Interviewer: The target is a nuclear transport factor 2 family protein from Bacteroidota: MENFGTSAALITAVLMNYFSGIYNGDVPLLKSVFHSQAIVGFDINGETHFKTVNQYLEGVKNRKSPHELGEEFKMKILSLEIINNTAVAKVQVPIFDYDYYDLLSLIFVDGKWVISNKLATKVN

The starting antibody Fv is: VH: QVQLQESGPGLVKPSQTLSLTCSFSGFSTSASGQDIGWIRQPSGKGLEWLAHIWRKGRKFYNPSLKSRLTISKDTSKNQVSLKITSVTAADTAVYFCAHLDILYFYFDYWGQGTLVTVSS VL: DIQMTQSTSSLSASVGDRVTITCRASQSISKWLNWYQQKPGKAVKLLIYYADKLYSGVPSRFSGSGSGTDYTLTISSLQQEDFATYFCQQSKSLSYTFGQGTKLEIK

Here is the predicted structure of the unmutated complex.
């Protein structure tokens, strides 16, 4: 469908900005891909943590970025499903010597796609 | 409970190679190992970072000592080793291993330290 | 290398006192500063990371502050178990460096 192909391209651009924001520690870029009310959940070794977007971005601000540490960019989209103005994406975010998998929810609002929820788990 | 323990020779003669082993346990993470660093403290002096190794094997060395240092790990034994070649009296110190957090770059769990004396 | 200076090598204080220990970096370290406690015969303990964040399990009487080149560790009401040597450490560079230490002694 034309609408799916157009939405997939736009969501891919949002996800590429998400990856670049994480890799470079680019807080303004990361803020731009999130809905302001998005919730960020983490599963770190079986412990559950929830943060607001602002709390998550403060963590990004207060750490060394993967680029600063000389890590290779290895982030990729594993799957994308779109239903009308909603989408889910599974992505891989290998940083800090760990394999993170992120489950992202996206919504089309105010003329653009934004991440409305992030659930991340650390593997290996 | 997280524990780290250093083992070493106690006494080493000048020009020889000093070999140290850190054994660790009690971490709740996967079998891929931990991020471990080595710090030493000469008598009456401050702490000096020597090297660390990330869980997937990436190695970092103090630039002033890099030519003499080798860090390695054996994840099957939960051990990290440090070798210092061509030792002198200046290498006499208490040697600590410690767990390194690579998000905030602090050392949260330390061993009790092992004294190594370089003397003829 | 980034040099870390603790200008006071020894402090005398009494139980209940408020104590401040200072640390200066040779260049800005952007809050990449940790504080440790060392006692003879015991493992070194992390107290504060990223200048002002309390490590899990550390008593709330410990606090940190600072920015740029100047950092402080404060103990709000000194306890008997707090007599120890305190070190700052920068992690702005991956070539970590420590201050010389400040020994806190019973007055």
């Amino acid at each position: 469908m034309e609408n799916f192909g157009t939405s997939a391209a736009l969501i891919t651009a949002v996800l590429m900005n998400y990856f670049s924001g994480i890799y470079n520690g680019d807080v303004p870029l990361l803020k731009s891909v999130f809905h302001s009310q998005a919730i960020v959940g983490f599963d770190i070794n079986g412990e559950t943590h929830f943060k607001t977007v602002n709390q998550y971005l403060e963590g990004v601000k207060n750490r060394k970025s993967p680029h600063e540490l000389g890590e290779e960019f290895k982030m990729k989209i594993l799957s994308l499903e779109i239903i009308n103005n909603t989408a889910v994406a599974k992505v891989q975010v290998p940083i800090f010597d760990y394999d993170y998998y992120d489950l992202l929810s996206l919504i089309f609002v105010d003329g653009k796609w934004v991440i409305s929820n992030k659930l991340a788990t650390k593997v290996n | 409970q997280v524990q780290l323990q250093e083992s070493g020779p106690g006494l080493v003669k000048p020009s020889q190679t000093l070999s140290l082993t850190c054994s660790f346990s009690g971490f709740s993470t996967s079998a891929s190992g931990q991020d471990i660093g080595w710090i030493r403290q000469p008598s009456g002096k401050g702490l000096e970072w020597l090297a660390h190794i990330w869980r997937k094997g990436r190695k970092f060395y103090n630039p002033s000592l890099k030519s003499r240092l080798t860090i390695s790990k054996d994840t099957s034994k939960n051990q990290v080793s440090l070798k210092i070649t061509s030792v002198t009296a200046a290498d006499t110190a208490v040697y600590f291993c410690a767990h390194l957090d690579i998000l905030y770059f602090y050392f949260d769990y330390w061993g009790q330290g092992t004294l190594v004396t370089v003397s003829s | 290398d980034i040099q870390m200076t603790q200008s006071t090598s020894s402090l005398s204080a009494s139980v209940g006192d408020r104590v401040t220990i200072t640390c200066r970096a040779s260049q800005s370290i952007s809050k990449w500063l940790n504080w440790y406690q060392q006692k003879p015969g015991k493992a070194v303990k992390l107290l504060i990371y990223y200048a002002d964040k309390l490590y899990s399990g550390v008593p709330s009487r410990f606090s940190g502050s600072g920015s740029g080149t100047d950092y402080t560790l404060t103990i709000s009401s000194l306890q008997q178990e707090d007599f120890a040597t305190y070190f700052c450490q920068q992690s702005k560079s991956l070539s970590y460096t420590f201050g010389q230490g400040t020994k806190l002694e019973i007055k």

Where do they meet?

Designer: Numbering runs sequentially along each chain; antibody residues carry VH or VL, and unprefixed residues are the target's. CDR-H2 faces the acidic Asp97 and Asp99, CDR-H3 covers Phe96 and Leu69, and VL meets Asn62 through Lys64. All structures and binding outcomes here are computed, not measured.

Interviewer: The starting design is our reference until a variant outranks it. What about VH S30R with VH F105Y?

Designer: VH Ser30 in CDR-H1 grazes Asn124, and VH Phe105 in CDR-H3 rests against Lys64 and Leu69. The pair ranks worse, with no reliable structure to show why.

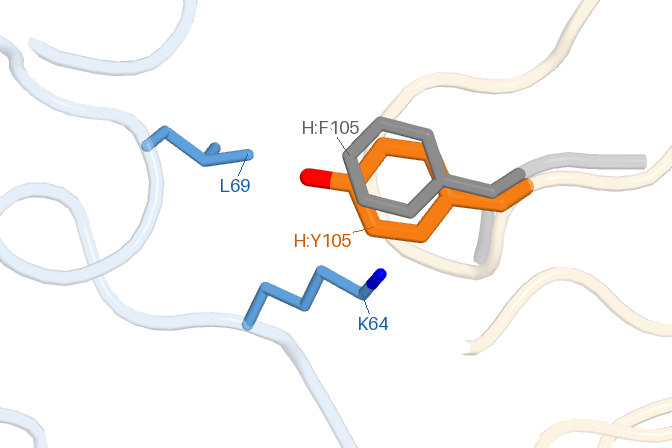
VH F105Y beside Lys64 and Leu69, with the old side chain gray, the new one orange and target residues blue. Here and below, any dashes link polar atoms that lie close in one sampled model; a bond that most other predictions lack is treated as absent in the text.

Interviewer: And VH S28Q, VH R58Y and VL Y50R?

Designer: VH Ser28 brushes Asn45, VH Arg58 in CDR-H2 hydrogen-bonds to the Leu69 backbone, and VL Tyr50 in CDR-L2 lies against Asn62. The predicted effect is negative. The pose is uncertain; losing the arginine's bond may matter, but no substitution is isolated.

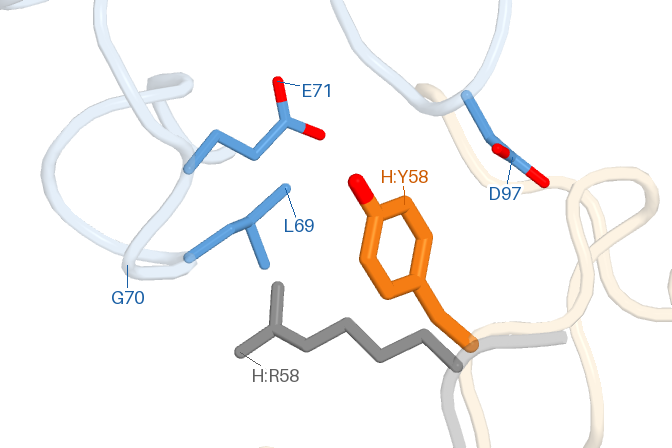
VH R58Y with Leu69, Gly70, Glu71 and Asp97.

Interviewer: What does VH F105Y do alone?

Designer: It adds a hydroxyl to the ring touching Lys64 and Leu69. This variant is predicted to bind worse. Without a dependable pose, the cause in this background stays open.

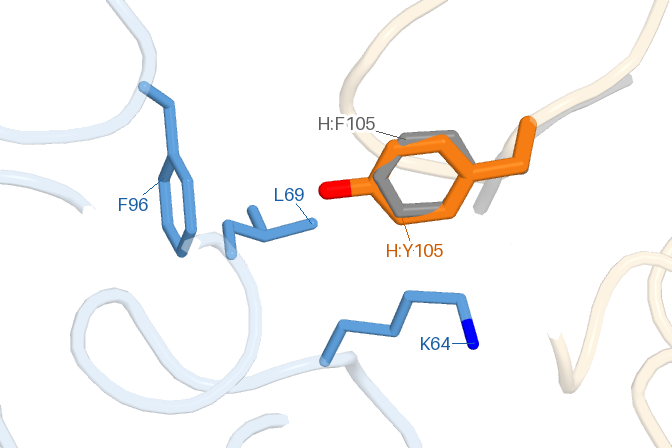
VH F105Y near Lys64, Leu69 and Phe96.

Interviewer: How about VH R55I?

Designer: VH Arg55 in CDR-H2 hydrogen-bonds to the backbones of Asp97 and Asn124, and lies against both and Tyr98. Isoleucine is predicted to be harmful. Its placement is unresolved, but its side chain cannot donate those bonds, a plausible cost.

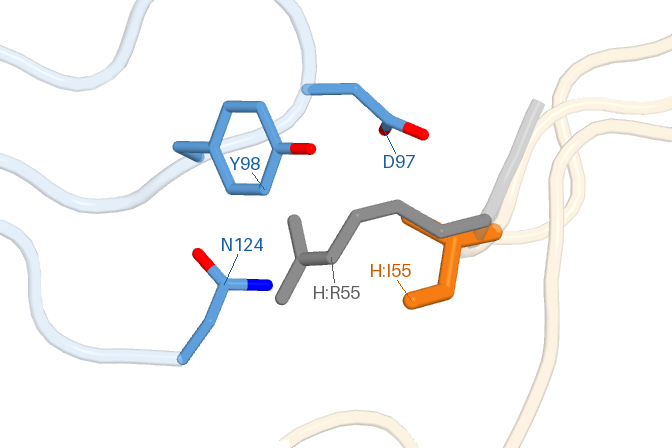
VH R55I with Asp97, Tyr98 and Asn124.

Interviewer: What of VH S30H, G57R and L103Y together?

Designer: VH Ser30 skims Asn124, VH Gly57 in CDR-H2 has no lasting contact, and VH Leu103 in CDR-H3 sits against Phe96. The combination ranks worse. No trustworthy complex emerges, so blame cannot be assigned.

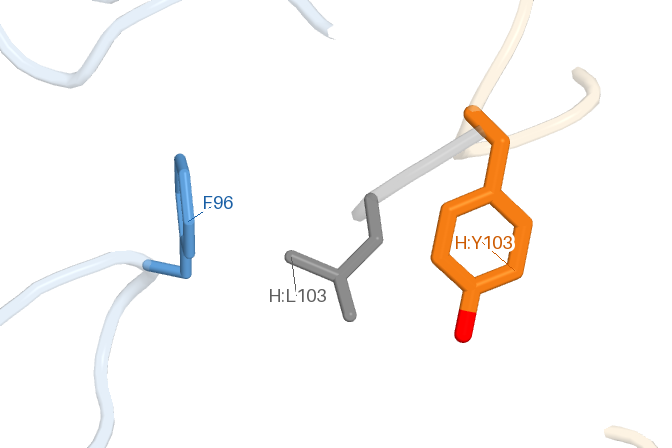
VH L103Y beside Phe96.

Interviewer: And VL K53L?

Designer: VL Lys53 in CDR-L2 only brushes Asn62. The predicted effect is negative, and the geometry is uncertain. A polar side chain may suit this edge, though so faint a contact explains little.

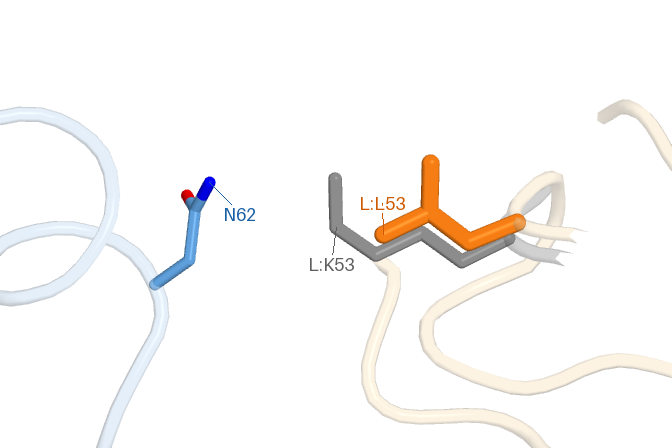
VL K53L near Asn62, with the variant overlaid on the reference pose.

Interviewer: What happens with VH D35A and VL S91A?

Designer: VH Asp35 in CDR-H1 sits near the likewise negative Asp97, while VL Ser91 in CDR-L3 hydrogen-bonds to Lys64 through its backbone. This variant ranks better and becomes the reference. VH Ala35 has no stable contact, and VL Ala91 keeps the backbone bond. VH Ser30 gains a hydrogen bond to Asn45, and VH Arg55 trades packing against Asp97 for a backbone bond to it. Relief of charge repulsion is the likely reason, though neither substitution appears alone.

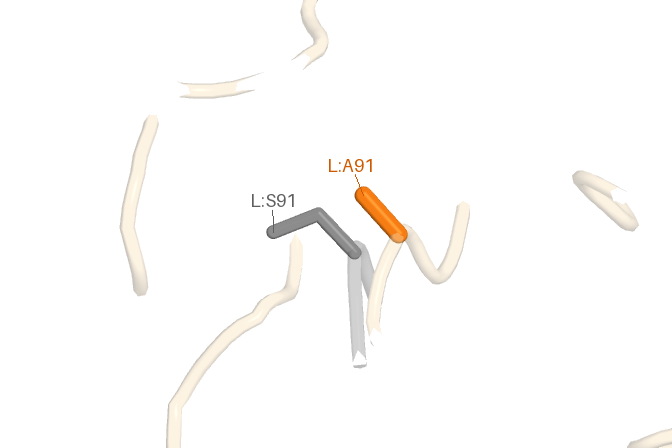
A close-up of VL S91A.

Interviewer: From there, VH T29D with VH W54Y?

Designer: VH Thr29 in CDR-H1 has no consistent partner; VH Trp54 in CDR-H2 spans Leu69, Glu71 and Asp97. The pair is predicted to bind far worse and has no reliable pose. Tyrosine's smaller ring may cover that surface poorly, but the aspartate could also contribute.

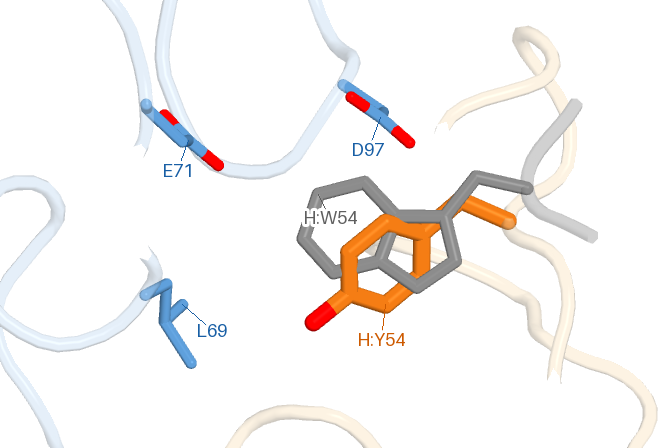
VH W54Y with Leu69, Glu71 and Asp97.

Interviewer: What about VH T29D, VH S30R and VL Y96I?

Designer: VH Ser30 hydrogen-bonds to Asn45, while VH Thr29 and VL Tyr96 in CDR-L3 lack steady contacts. The set is predicted to be helpful and becomes the reference. The VH Asp29 backbone bonds to Asn45 and Lys122, VH Arg30 grazes Ile44, Asn45 and Glu47, and VL Ile96 has no regular partner. Elsewhere, VH Leu103 gains a backbone-to-backbone bond with Lys64, VH Tyr104 meets Arg63, and VH Arg55 again packs against Asp97. The loops may seat better together. With VH T29D accommodated here, suspicion for the previous result leans toward VH W54Y.

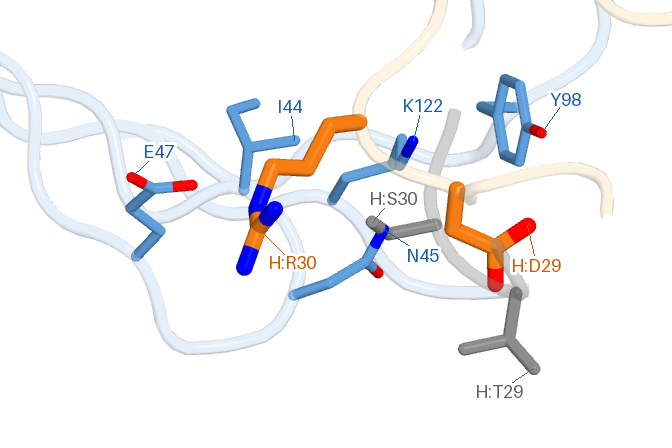
VH S30R and T29D with Ile44, Asn45, Glu47, Tyr98 and Lys122, the old binder overlaid on the variant's pose.

Interviewer: And VH L103F?

Designer: VH Leu103 touches Arg63 and Phe96, besides its backbone bond with Lys64. The substitution is predicted to be harmless, ranking about the same, so the reference keeps leucine. Phenylalanine makes the same contacts, suggesting either hydrophobic side chain fits.

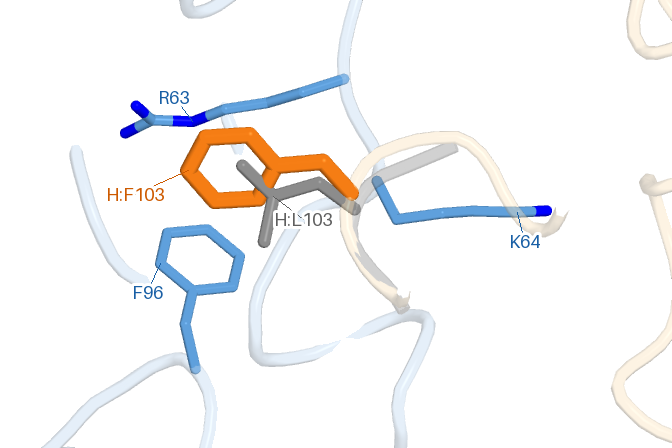
VH L103F with Arg63, Lys64 and Phe96.

Interviewer: What does VH F105Y do in this reference?

Designer: Here VH Phe105 rests against Leu69 only. The variant ranks far better and is the new reference. Tyrosine keeps that contact, the VH Ala31 backbone gains a bond to Tyr98, and VH Arg55 loses its Asp97 packing. The hydroxyl shows no bond to the target, so the contacts hardly explain such a gain. Since this substitution ranks worse in the starting design, its effect apparently depends on the intervening changes.

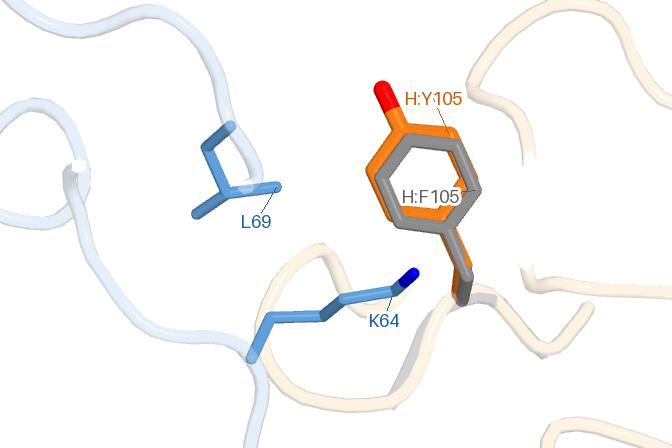
VH F105Y beside Lys64 and Leu69.

Interviewer: How about VH Y105L with VL W32S?

Designer: VH Tyr105 touches Leu69, and VL Trp32 in CDR-L1 lies along Arg63 and Lys64. The predicted effect is negative. VH Leu105 contacts Lys64 and Leu69, and VL Ser32 hydrogen-bonds to Lys64. VH Arg30 gains a salt bridge with Asp43 and VH Arg55 packs against Asp97, but VH Asp29 loses its Lys122 bond and VH Trp54 its Glu71 contact. The gains probably cannot replace two aromatic surfaces.

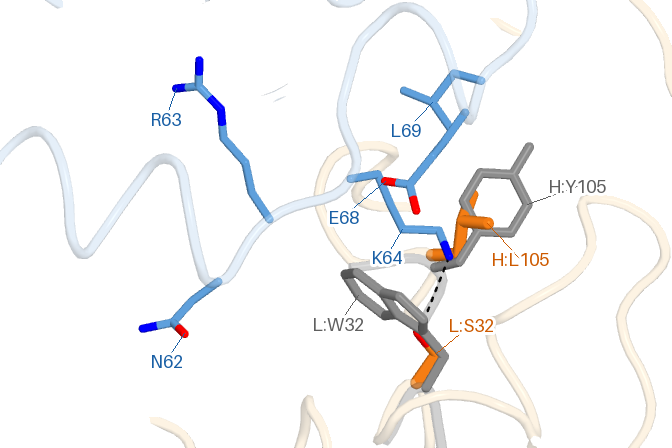
VL W32S and VH Y105L with Asn62, Arg63, Lys64, Glu68 and Leu69.

Interviewer: And VH R55H?

Designer: The VH Arg55 side chain bonds to the Asp97 and Asn124 backbones and leans on Tyr98, while its own backbone bonds to Asp97. Histidine ranks worse. Only that last bond survives, and CDR-H1 loses contacts with Ile44, Tyr98 and Lys122. Like isoleucine, histidine probably lacks arginine's combination of reach and hydrogen-bond donors.

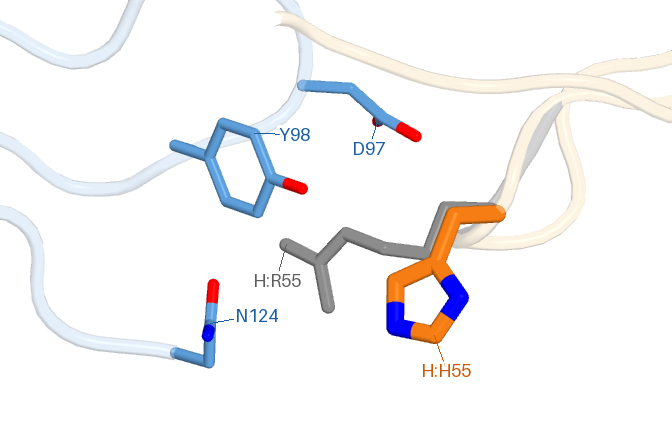
VH R55H with Asp97, Tyr98 and Asn124.

Interviewer: What about VH K56N with VH Y105F?

Designer: VH Lys56 in CDR-H2 forms a salt bridge with Asp99 and meets Asp97 through packing and a backbone bond; VH Tyr105 touches Leu69. This pair is predicted to bind far worse, with no dependable pose. Neutral asparagine cannot keep the salt bridge, and phenylalanine reverses a large predicted gain, so both may contribute.

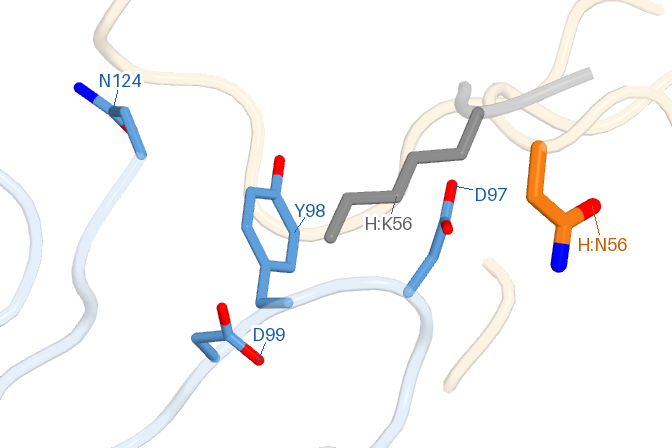
VH K56N with Asp97, Tyr98, Asp99 and Asn124.

Interviewer: Which design ranks best overall?

Designer: The one carrying VH T29D, S30R, D35A and F105Y with VL S91A and Y96I. It ranks far better than the start and has a confidently modelled interface: VH: QVQLQESGPGLVKPSQTLSLTCSFSGFSDRASGQAIGWIRQPSGKGLEWLAHIWRKGRKFYNPSLKSRLTISKDTSKNQVSLKITSVTAADTAVYFCAHLDILYYYFDYWGQGTLVTVSS VL: DIQMTQSTSSLSASVGDRVTITCRASQSISKWLNWYQQKPGKAVKLLIYYADKLYSGVPSRFSGSGSGTDYTLTISSLQQEDFATYFCQQAKSLSITFGQGTKLEIK

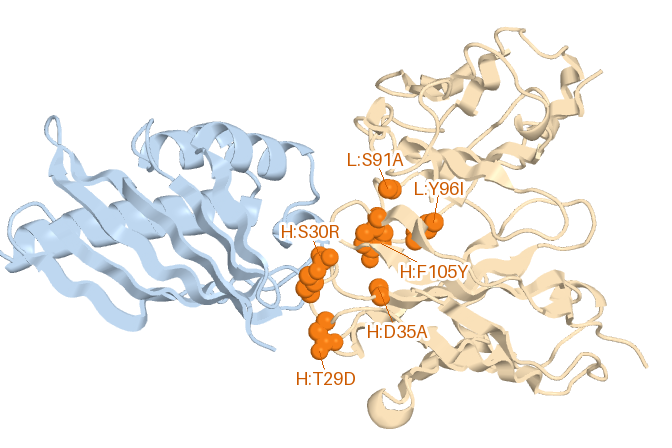
The whole final complex, target pale blue and binder pale orange, with side chains that differ from the start as orange spheres.

Interviewer: What does this target want from a binder?

Designer: Around Asp97 and Asp99, the predictions favor long, positive side chains, VH Arg55 and probably VH Lys56, with a neutral residue at VH 35. Over Leu69 they favor aromatics: VH Trp54 and, in the final background, VH Tyr105. Phe96 takes hydrophobic partners, VH Ile102 and either leucine or phenylalanine at VH 103. VL Trp32 covers Arg63 and Lys64, while backbone bonds from VH 103, VL 91 and VL 92 hold Lys64, and those from CDR-H1 reach Tyr98 and Lys122.

The predictions disfavor shortening VH Arg55 or putting leucine at VL 53. Less certainly, because the evidence comes from combined substitutions, they argue against an acid near Asp97, shrinking either tryptophan, or giving up the Asp99 salt bridge.